Reshaping an antibody against a DUF1330 protein

The starting design is an antibody Fv modelled against a DUF1330 domain-containing protein from Alphaproteobacteria. Every structure and effect described here is a computer prediction, not a measurement.

Target: MAAYVIVDSHIKNLEGMQEYIDKVGATLQPHGGQPIIAGTNIEIVEGDWNPNRVVVVQFPSMDAAKAWYNSPAYQEILPIRTANTDDKVILVEGL

Starting design: VH: QVQLVQSGAEVKKPGSSVKVSCKASGYTSTTSRTHWVRQAPGQGLEWMGWIDPEKGKTQYNEKFKGRVTITADKSTSTAYMELSSLRSEDTAVYYCARMEDIEVYWGQGTTVTVSS VL: DIQMTQSPSSLSASVGDRVTITCKASQNIYDFLAWYQQKPGKAPKSLISSVKKSHSGVPSRFSGSGSGTDFTLTISSLQPEDFATYFCQQLLKTPWTFGQGTKVEIK

In silico complex, binder last:
């Protein structure tokens, strides 16, 4: 079953994110990660929530997504994201 | 709220130097860079370079390499841009700018006029 | 360097008109685009960041849209105080690059 990394992203320091932005794509590819949503063109249809910038990355499995997150390549750049954002990140298994 | 206050207008002769100051207040990020951007009369905006006051790192537009020096004083939250070997085409309004979050805040501008 | 191409370079419109300004990036900048208003003798004023996020105090008649390489600023009902030059800027990387500007004039 496919798995999805879903991010509600709030960048606190865009300039601090430059290295992460440049490198994150290369960390995804060995694990089959494919960005399928990224943007701020969001319509709130209903409910009391306030997403800012939504990113969705599709993986071939839950194990692949976890392997990516724990990979040395991603872990090296992860601190850049956590220092420069107030991101909310979840991992969701598909049907 | 981010505020940037720049030093006053300058009139300079060709071959001299100018140093413009930019004092920042009201920001929460310690890693924000101070950028310098100029605008010649009737022209668009042209990026000159930036300084990261925490790391002391700078980057300059190749067009100005060798003539521009950007410095910062963390204790006063002030950045400086010095442009040397002034020419008449350096006549412009010089802006400092800082990003807080994803928004860019601008100083009021400093007019530098280079004339004989 | 990422080039930003704005169109039109100028336009004339009446109060109440809907005004549309476009900005095209030479490569994908995702949503790292801002819009500015500049009046003669004044610094640029931030209107919109991240394509469509309005700066505090910006009237609701200003809206942004687009993604990737093609972006739009819309003024839904032009007001007398909206006479200005408008610039887009990419913020994906340095050097910061700006559109050439669009001068909005009253008819």
């Amino acid at each position: 079953m496919a798995a999805y990394v879903i991010v509600d992203s709030h960048i606190k320091n865009l300039e601090g994110m430059q290295e992460y932005i440049d490198k994150v794509g290369a960390t995804l590819q060995p694990h089959g990660g494919q960005p399928i949503i990224a943007g701020t063109n969001i319509e709130i249809v209903e409910g009391d929530w306030n997403p800012n910038r939504v990113v969705v990355v599709q993986f071939p499995s839950m194990d692949a997504a976890k392997a990516w997150y724990n990979s040395p390549a991603y872990q090296e750049i992860l601190p850049i994201r956590t220092a420069n954002t107030d991101d909310k990140v979840i991992l969701v298994e598909g049907l | 709220q981010v505020q940037l206050v720049q030093s006053g207008a300058e009139v300079k002769k060709p071959g001299s130097s100018v140093k413009v100051s930019c004092k920042a207040s009201g920001y929460t990020s310690t890693t924000s860079r101070t950028h310098w951007v100029r605008q010649a009369p009737g022209q668009g905006l042209e990026w000159m370079g930036w300084i990261d006051p925490e790391k002391g790192k700078t980057q300059y537009n190749e067009k100005f390499k060798g003539r521009v020096t950007i410095t910062a004083d963390k204790s006063t939250s002030t950045a400086y841009m010095e442009l040397s070997s002034l020419r008449s085409e350096d006549t412009a309004v010089y802006y400092c700018a800082r990003m807080e979050d994803i928004e860019v805040y601008w100083g009021q501008g400093t007019t530098v006029t280079v004339s004989s | 360097d990422i080039q930003m191409t704005q169109s039109p370079s100028s336009l004339s419109a009446s109060v109440g008109d809907r005004v549309t300004i476009t900005c095209k990036a030479s490569q994908n900048i995702y949503d790292f685009l801002a819009w500015y208003q500049q009046k003669p003798g004044k610094a640029p004023k931030s209107l919109i960041s991240s394509v469509k996020k309005s700066h505090s105090g910006v009237p609701s008649r200003f809206s942004g849209s687009g993604s990737g390489t093609d972006f739009t600023l819309t003024i839904s009902s032009l007001q007398p105080e909206d006479f200005a030059t408008y610039f887009c800027q990419q913020l994906l990387k340095t050097p910061w690059t700006f559109g050439q500007g669009t001068k909005v004039e009253i008819k």

Heavy and light chain residues carry the prefixes H: and L:, target residues carry none, and numbering runs sequentially along each chain.

The heavy chain sits at the start of a target helix. H:Thr31 hydrogen-bonds to Asn13, H:Arg33 and H:His35 hydrogen-bond to Glu15, and H:Met99 rests against Leu14 and Glu15. On the light chain, L:Phe32 covers Ile11, Leu14 and Ile21, while L:Asp31 forms a salt bridge with Arg53 on a strand. Each candidate is compared with the baseline, the best design so far.

Is H:D101M positive, negative or null for affinity? Result: null, most likely. In CDR-H3, aspartate only grazes Lys12, Asn13 and Leu14. Methionine leans on Lys12 and forms a backbone-to-backbone hydrogen bond with Leu14, but the added contact brings no predicted gain, and the edit is dropped.

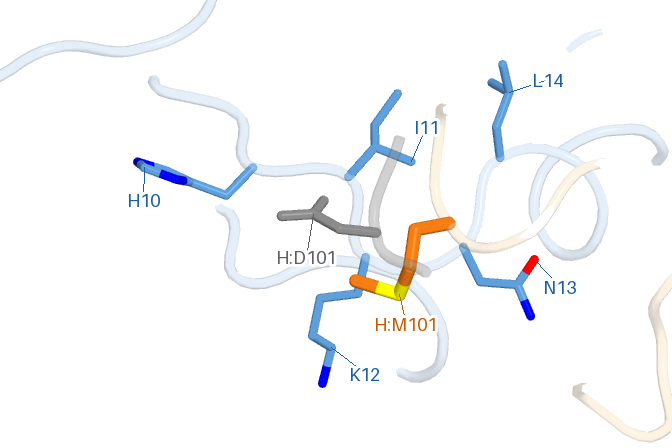
H:D101M beside target residues His10 to Leu14, with the old side chain gray, the new one orange and the target blue. Only one of the repeated predictions is pictured each time, with dashes for its possible hydrogen bonds; the text goes by what most predictions agree on, which may be fewer bonds.

Does H:H35R raise, lower or preserve binding? Result: the prediction lowers it. The CDR-H1 histidine hydrogen-bonds to Glu15. Arginine might seem a natural partner for that acid, but its placement is uncertain in the model, perhaps because it is too long. Histidine stays.

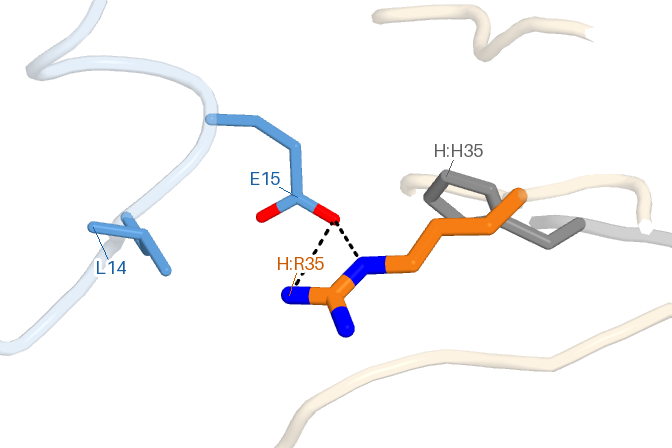
H:H35R near Leu14 and Glu15.

With H:R33K+L:F32L+L:K93T, would the binder hold on more firmly? Result: no, about as firmly as before, by prediction. Lysine keeps arginine's CDR-H1 contacts with Glu15. In CDR-L1, the smaller leucine loosens phenylalanine's hold on the hydrophobic patch, while L:Asp31 gains Gly39 and L:Thr93 in CDR-L3 brushes Gln18 and Asp22. Gains and losses may cancel; the baseline stands.

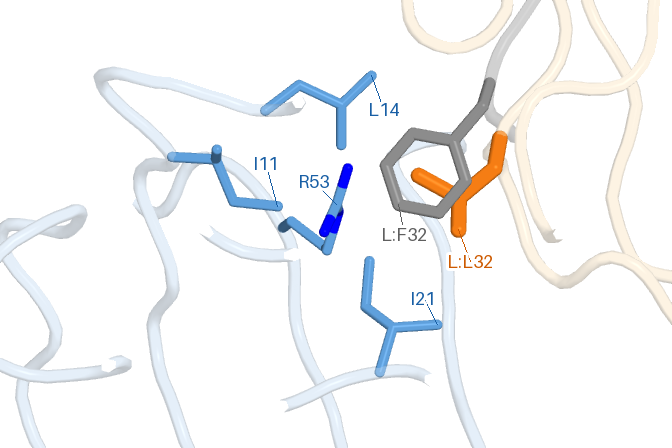
L:F32L with Ile11, Leu14, Ile21 and Arg53.

Is L:S50Q+L:L91F predicted to strengthen or weaken binding? Result: neither; it stays about the same. Glutamine in CDR-L2 adds a backbone hydrogen bond to Thr40, and phenylalanine in CDR-L3 presses against Leu14, which leucine only skims. The contacts don't explain the lack of gain, and neither edit is kept.

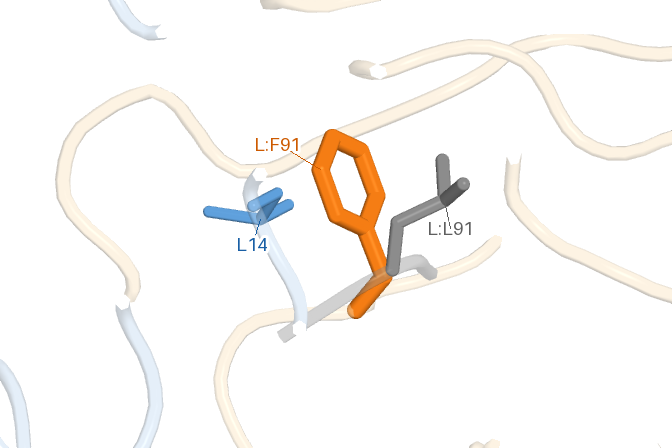
L:L91F beside Leu14.

Is binding impaired by L:Y30F? Result: no, it is predicted to improve. The CDR-L1 tyrosine has no stable contact, whereas phenylalanine settles against Ala38, and L:Phe32 now reaches Arg53. Removing the hydroxyl probably lets the ring lie on a nonpolar strand surface without burying a polar group. This becomes the baseline.

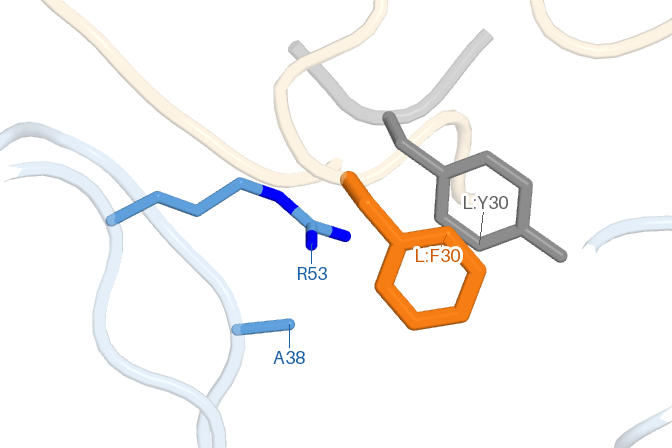
L:Y30F with Ala38 and Arg53.

Is L:F32L+L:L33Y+L:K53P likely to strengthen binding? Result: yes, the predicted gain is large. L:Leu32 leaves the hydrophobic patch but keeps Arg53, and L:Tyr33 newly grazes Thr40. In CDR-L2, proline gives up lysine's hydrogen bond to Asn52, and L:Lys52 loses Thr40.

Meanwhile, L:Phe30 gains Pro35 and a backbone hydrogen bond to Arg53, and L:Asp31 trades its salt bridge for a hydrogen bond to the Thr40 backbone. CDR-L1 seems to seat better along the strands, though no single edit can take the credit. All three are kept.

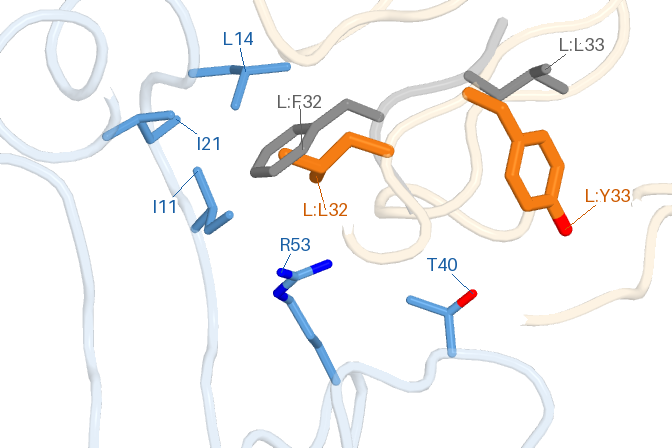
L:F32L+L:L33Y with Ile11, Leu14, Ile21, Thr40 and Arg53.

Is L:V51A positive, negative or null for affinity? Result: strongly negative, most likely. The CDR-L2 valine makes a backbone hydrogen bond to Asn52; alanine lies against Asn41 instead. L:Phe30 loses Pro35 and its bond to Arg53, while the old L:Asp31 salt bridge returns. Valine's branched side chain may brace the baseline pose, and it stays.

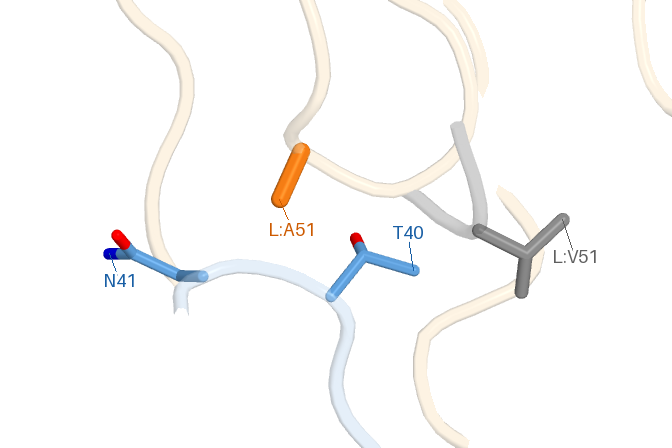
L:V51A near Thr40 and Asn41, with the old binder laid onto the new pose.

Does L:F30L+L:D31G+L:P53L raise, lower or preserve binding? Result: predicted binding falls sharply. L:Leu30 keeps the backbone bond to Arg53 but loses the ring's contact with Pro35 and Ala38. Glycine gives up aspartate's hydrogen bonds to Thr40 and its close fit against Ala38 and Gly39, and L:Leu53 makes only glancing contact. The stripped-down CDR-L1 is a plausible cause, and the set is discarded.

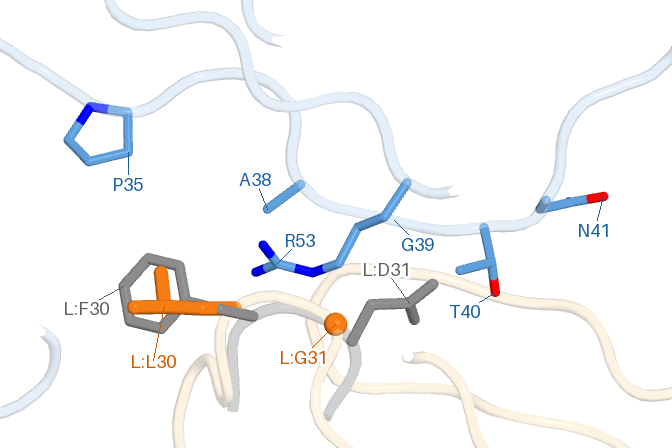
L:F30L+L:D31G with Pro35, Ala38, Gly39, Thr40, Asn41 and Arg53.

With L:S50N, would the binder hold on more firmly? Result: no, far less firmly in the model. The CDR-L2 serine now fits against Thr40, but asparagine hardly reaches it. L:Asp31 also loses a bond to Thr40, L:Phe30 loses Pro35, and L:Leu91 loses Leu14. Glutamine was tolerated in an earlier combination, so any need for a small residue may be specific to this pose. Serine stays.

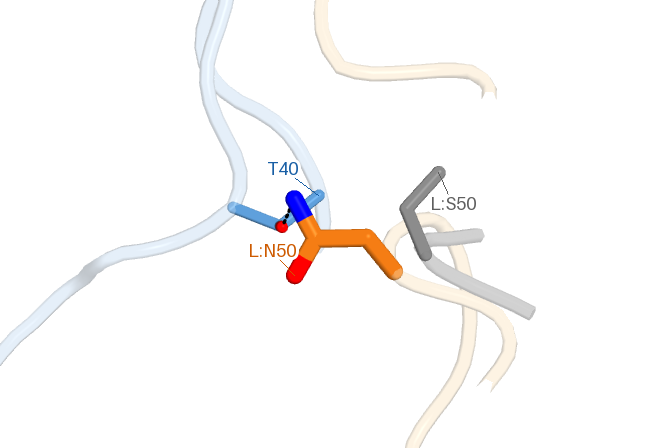
L:S50N beside Thr40.

Is H:S29R+H:S32Y+L:D31Y predicted to strengthen or weaken binding? Result: to weaken it greatly. The CDR-H1 replacements add no firm contact, and their neighbours H:Thr31 and H:Arg33 lose hydrogen bonds to Asn13 and Glu15. L:Tyr31 lies against Arg53, abandoning aspartate's contacts from Ala38 to Thr40. With both chains disturbed, blame is hard to assign. The baseline holds.

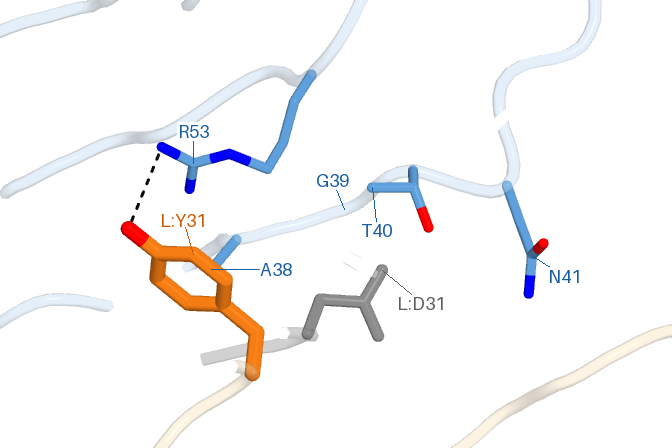
L:D31Y with Ala38, Gly39, Thr40, Asn41 and Arg53.

Is binding impaired by H:S29H+H:M99H+L:L92N? Result: yes, severely, according to the prediction. H:His29 makes no lasting contact, and H:Thr31 loses Asn13. In CDR-H3, histidine keeps Glu15 but loses methionine's contact with Leu14. In CDR-L3, asparagine keeps the backbone bond to Gln18 but loses Ile21. Polar replacements probably suit these greasy partners poorly, and none is kept.

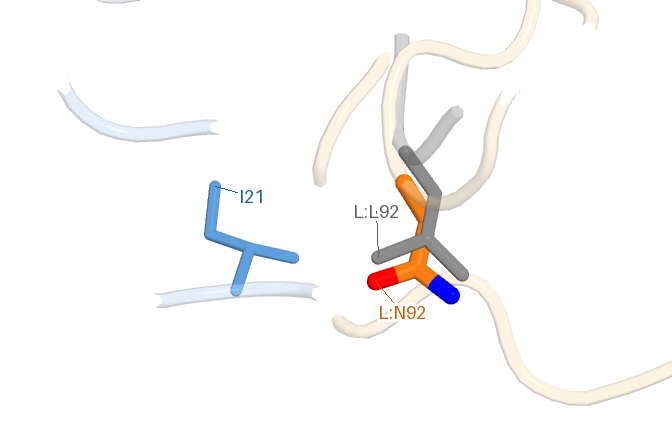
L:L92N beside Ile21.

Is H:G56D+H:I102V+L:F30Y likely to strengthen binding? Result: no, it probably weakens it a great deal. Position 56 in CDR-H2 stays out of contact, and valine in CDR-H3 swaps Asn13 for Ile11 while keeping Leu14. L:Tyr30 loses phenylalanine's whole footing on the strands, and hydrogen bonds to Asn13, Glu15 and Thr40 go too. The earlier L:Y30F result makes the restored hydroxyl the leading suspect. The set is dropped.

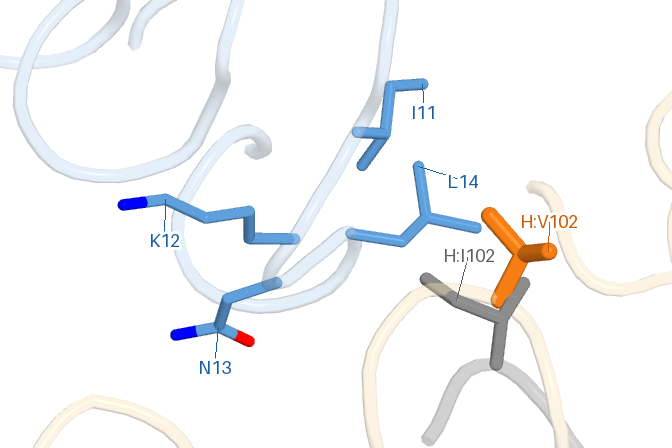
H:I102V with Ile11, Lys12, Asn13 and Leu14.

Is L:K93Y positive, negative or null for affinity? Result: very negative, most likely. The CDR-L3 lysine only brushes Gln18, while tyrosine rests on Ile21 and Asp22 and hydrogen-bonds to the latter. However, L:Phe30 loses Pro35 and its bond to Arg53, and L:Leu32 also leaves Arg53. The local gain apparently unseats CDR-L1, so lysine stays.

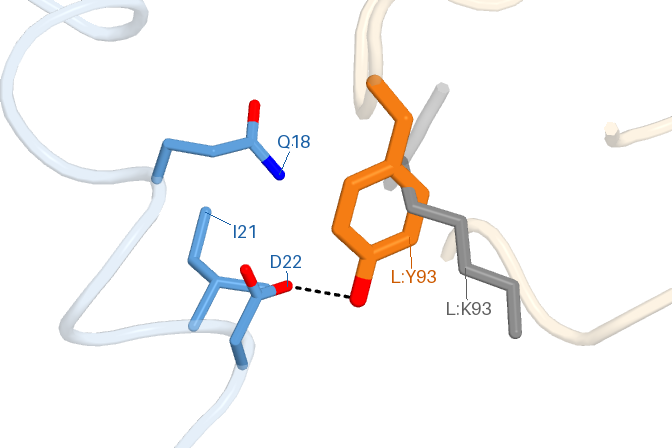
L:K93Y with Gln18, Ile21 and Asp22.

Does H:D101E+H:I102V raise, lower or preserve binding? Result: it is predicted to raise it. Aspartate has no stable contact here, whereas glutamate forms a backbone-to-backbone hydrogen bond with Leu14. Valine contacts Ile11 in place of isoleucine's Asn13 and Leu14. CDR-H3 may fit the start of the helix better, though the two contributions can't be separated. The pair joins the baseline.

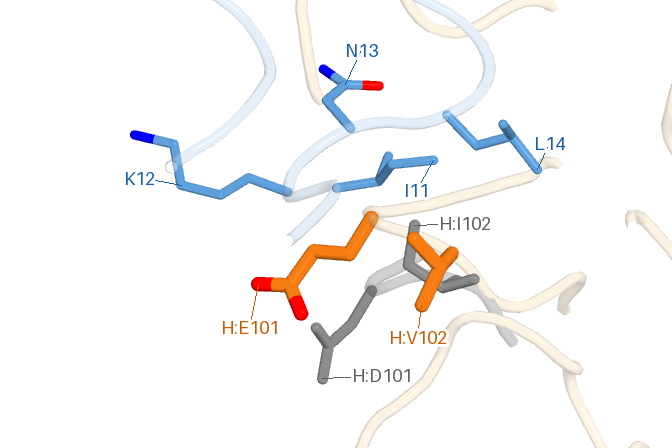
H:D101E+H:I102V with Ile11, Lys12, Asn13 and Leu14.

With L:Y33F, would the binder hold on more firmly? Result: no, less firmly by prediction. The CDR-L1 tyrosine only grazes Thr40, and phenylalanine loses even that. The hydroxyl may help position the loop, but such a faint contact explains little. Tyrosine stays.

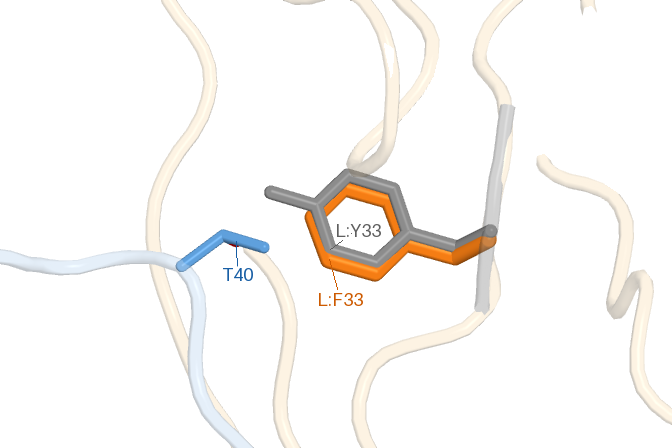
L:Y33F beside Thr40.

Is L:L92Y+L:T94S predicted to strengthen or weaken binding? Result: to strengthen it. In CDR-L3, tyrosine preserves leucine's backbone bond to Gln18 and its contact with Ile21, while serine lightly touches Gln18, which threonine did not reliably reach. The broader ring may cover Ile21 better, but the contacts change too little to be sure. Both are kept.

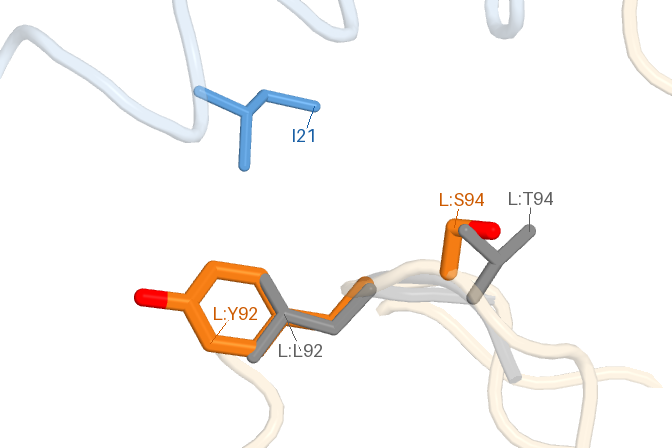
L:L92Y+L:T94S near Ile21.

That candidate is the best overall, with a confidently modelled interface and far better predicted binding than the start. It carries H:D101E+H:I102V and L:Y30F+L:F32L+L:L33Y+L:K53P+L:L92Y+L:T94S.

Final design: VH: QVQLVQSGAEVKKPGSSVKVSCKASGYTSTTSRTHWVRQAPGQGLEWMGWIDPEKGKTQYNEKFKGRVTITADKSTSTAYMELSSLRSEDTAVYYCARMEEVEVYWGQGTTVTVSS VL: DIQMTQSPSSLSASVGDRVTITCKASQNIFDLYAWYQQKPGKAPKSLISSVKPSHSGVPSRFSGSGSGTDFTLTISSLQPEDFATYFCQQLYKSPWTFGQGTKVEIK

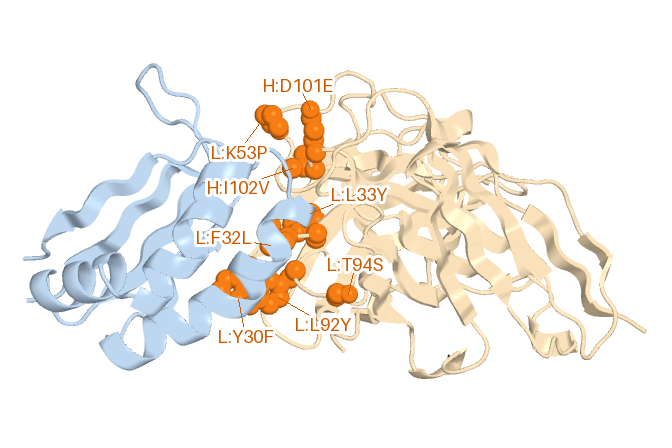
The final complex, with the target pale blue, the binder pale orange and side chains that differ from the start as orange spheres.

What does this target want? Along its strands and adjoining loops, the predictions favor a hydroxyl-free ring at L:30 for Pro35 and Ala38, and aspartate at L:31 to hydrogen-bond with Thr40. Around them, they favor L:Leu32 against Arg53, tyrosine at L:33, serine at L:50 and valine at L:51.

Around the helix, they favor H:Arg33 and H:His35 at Glu15, with hydrophobic cover from H:Met99 and L:Leu91 on Leu14, H:Val102 on Ile11 and L:Tyr92 on Ile21. H:Glu101 supplies a backbone bond to Leu14, and L:Lys93 ends up in a salt bridge with Asp22.

The predictions argue against arginine at H:35, small polar or imidazole side chains in place of that hydrophobic cover, and edits that shift CDR-L1 off the strands. A new hydrogen bond or salt bridge appears to be a poor trade if it costs that fit.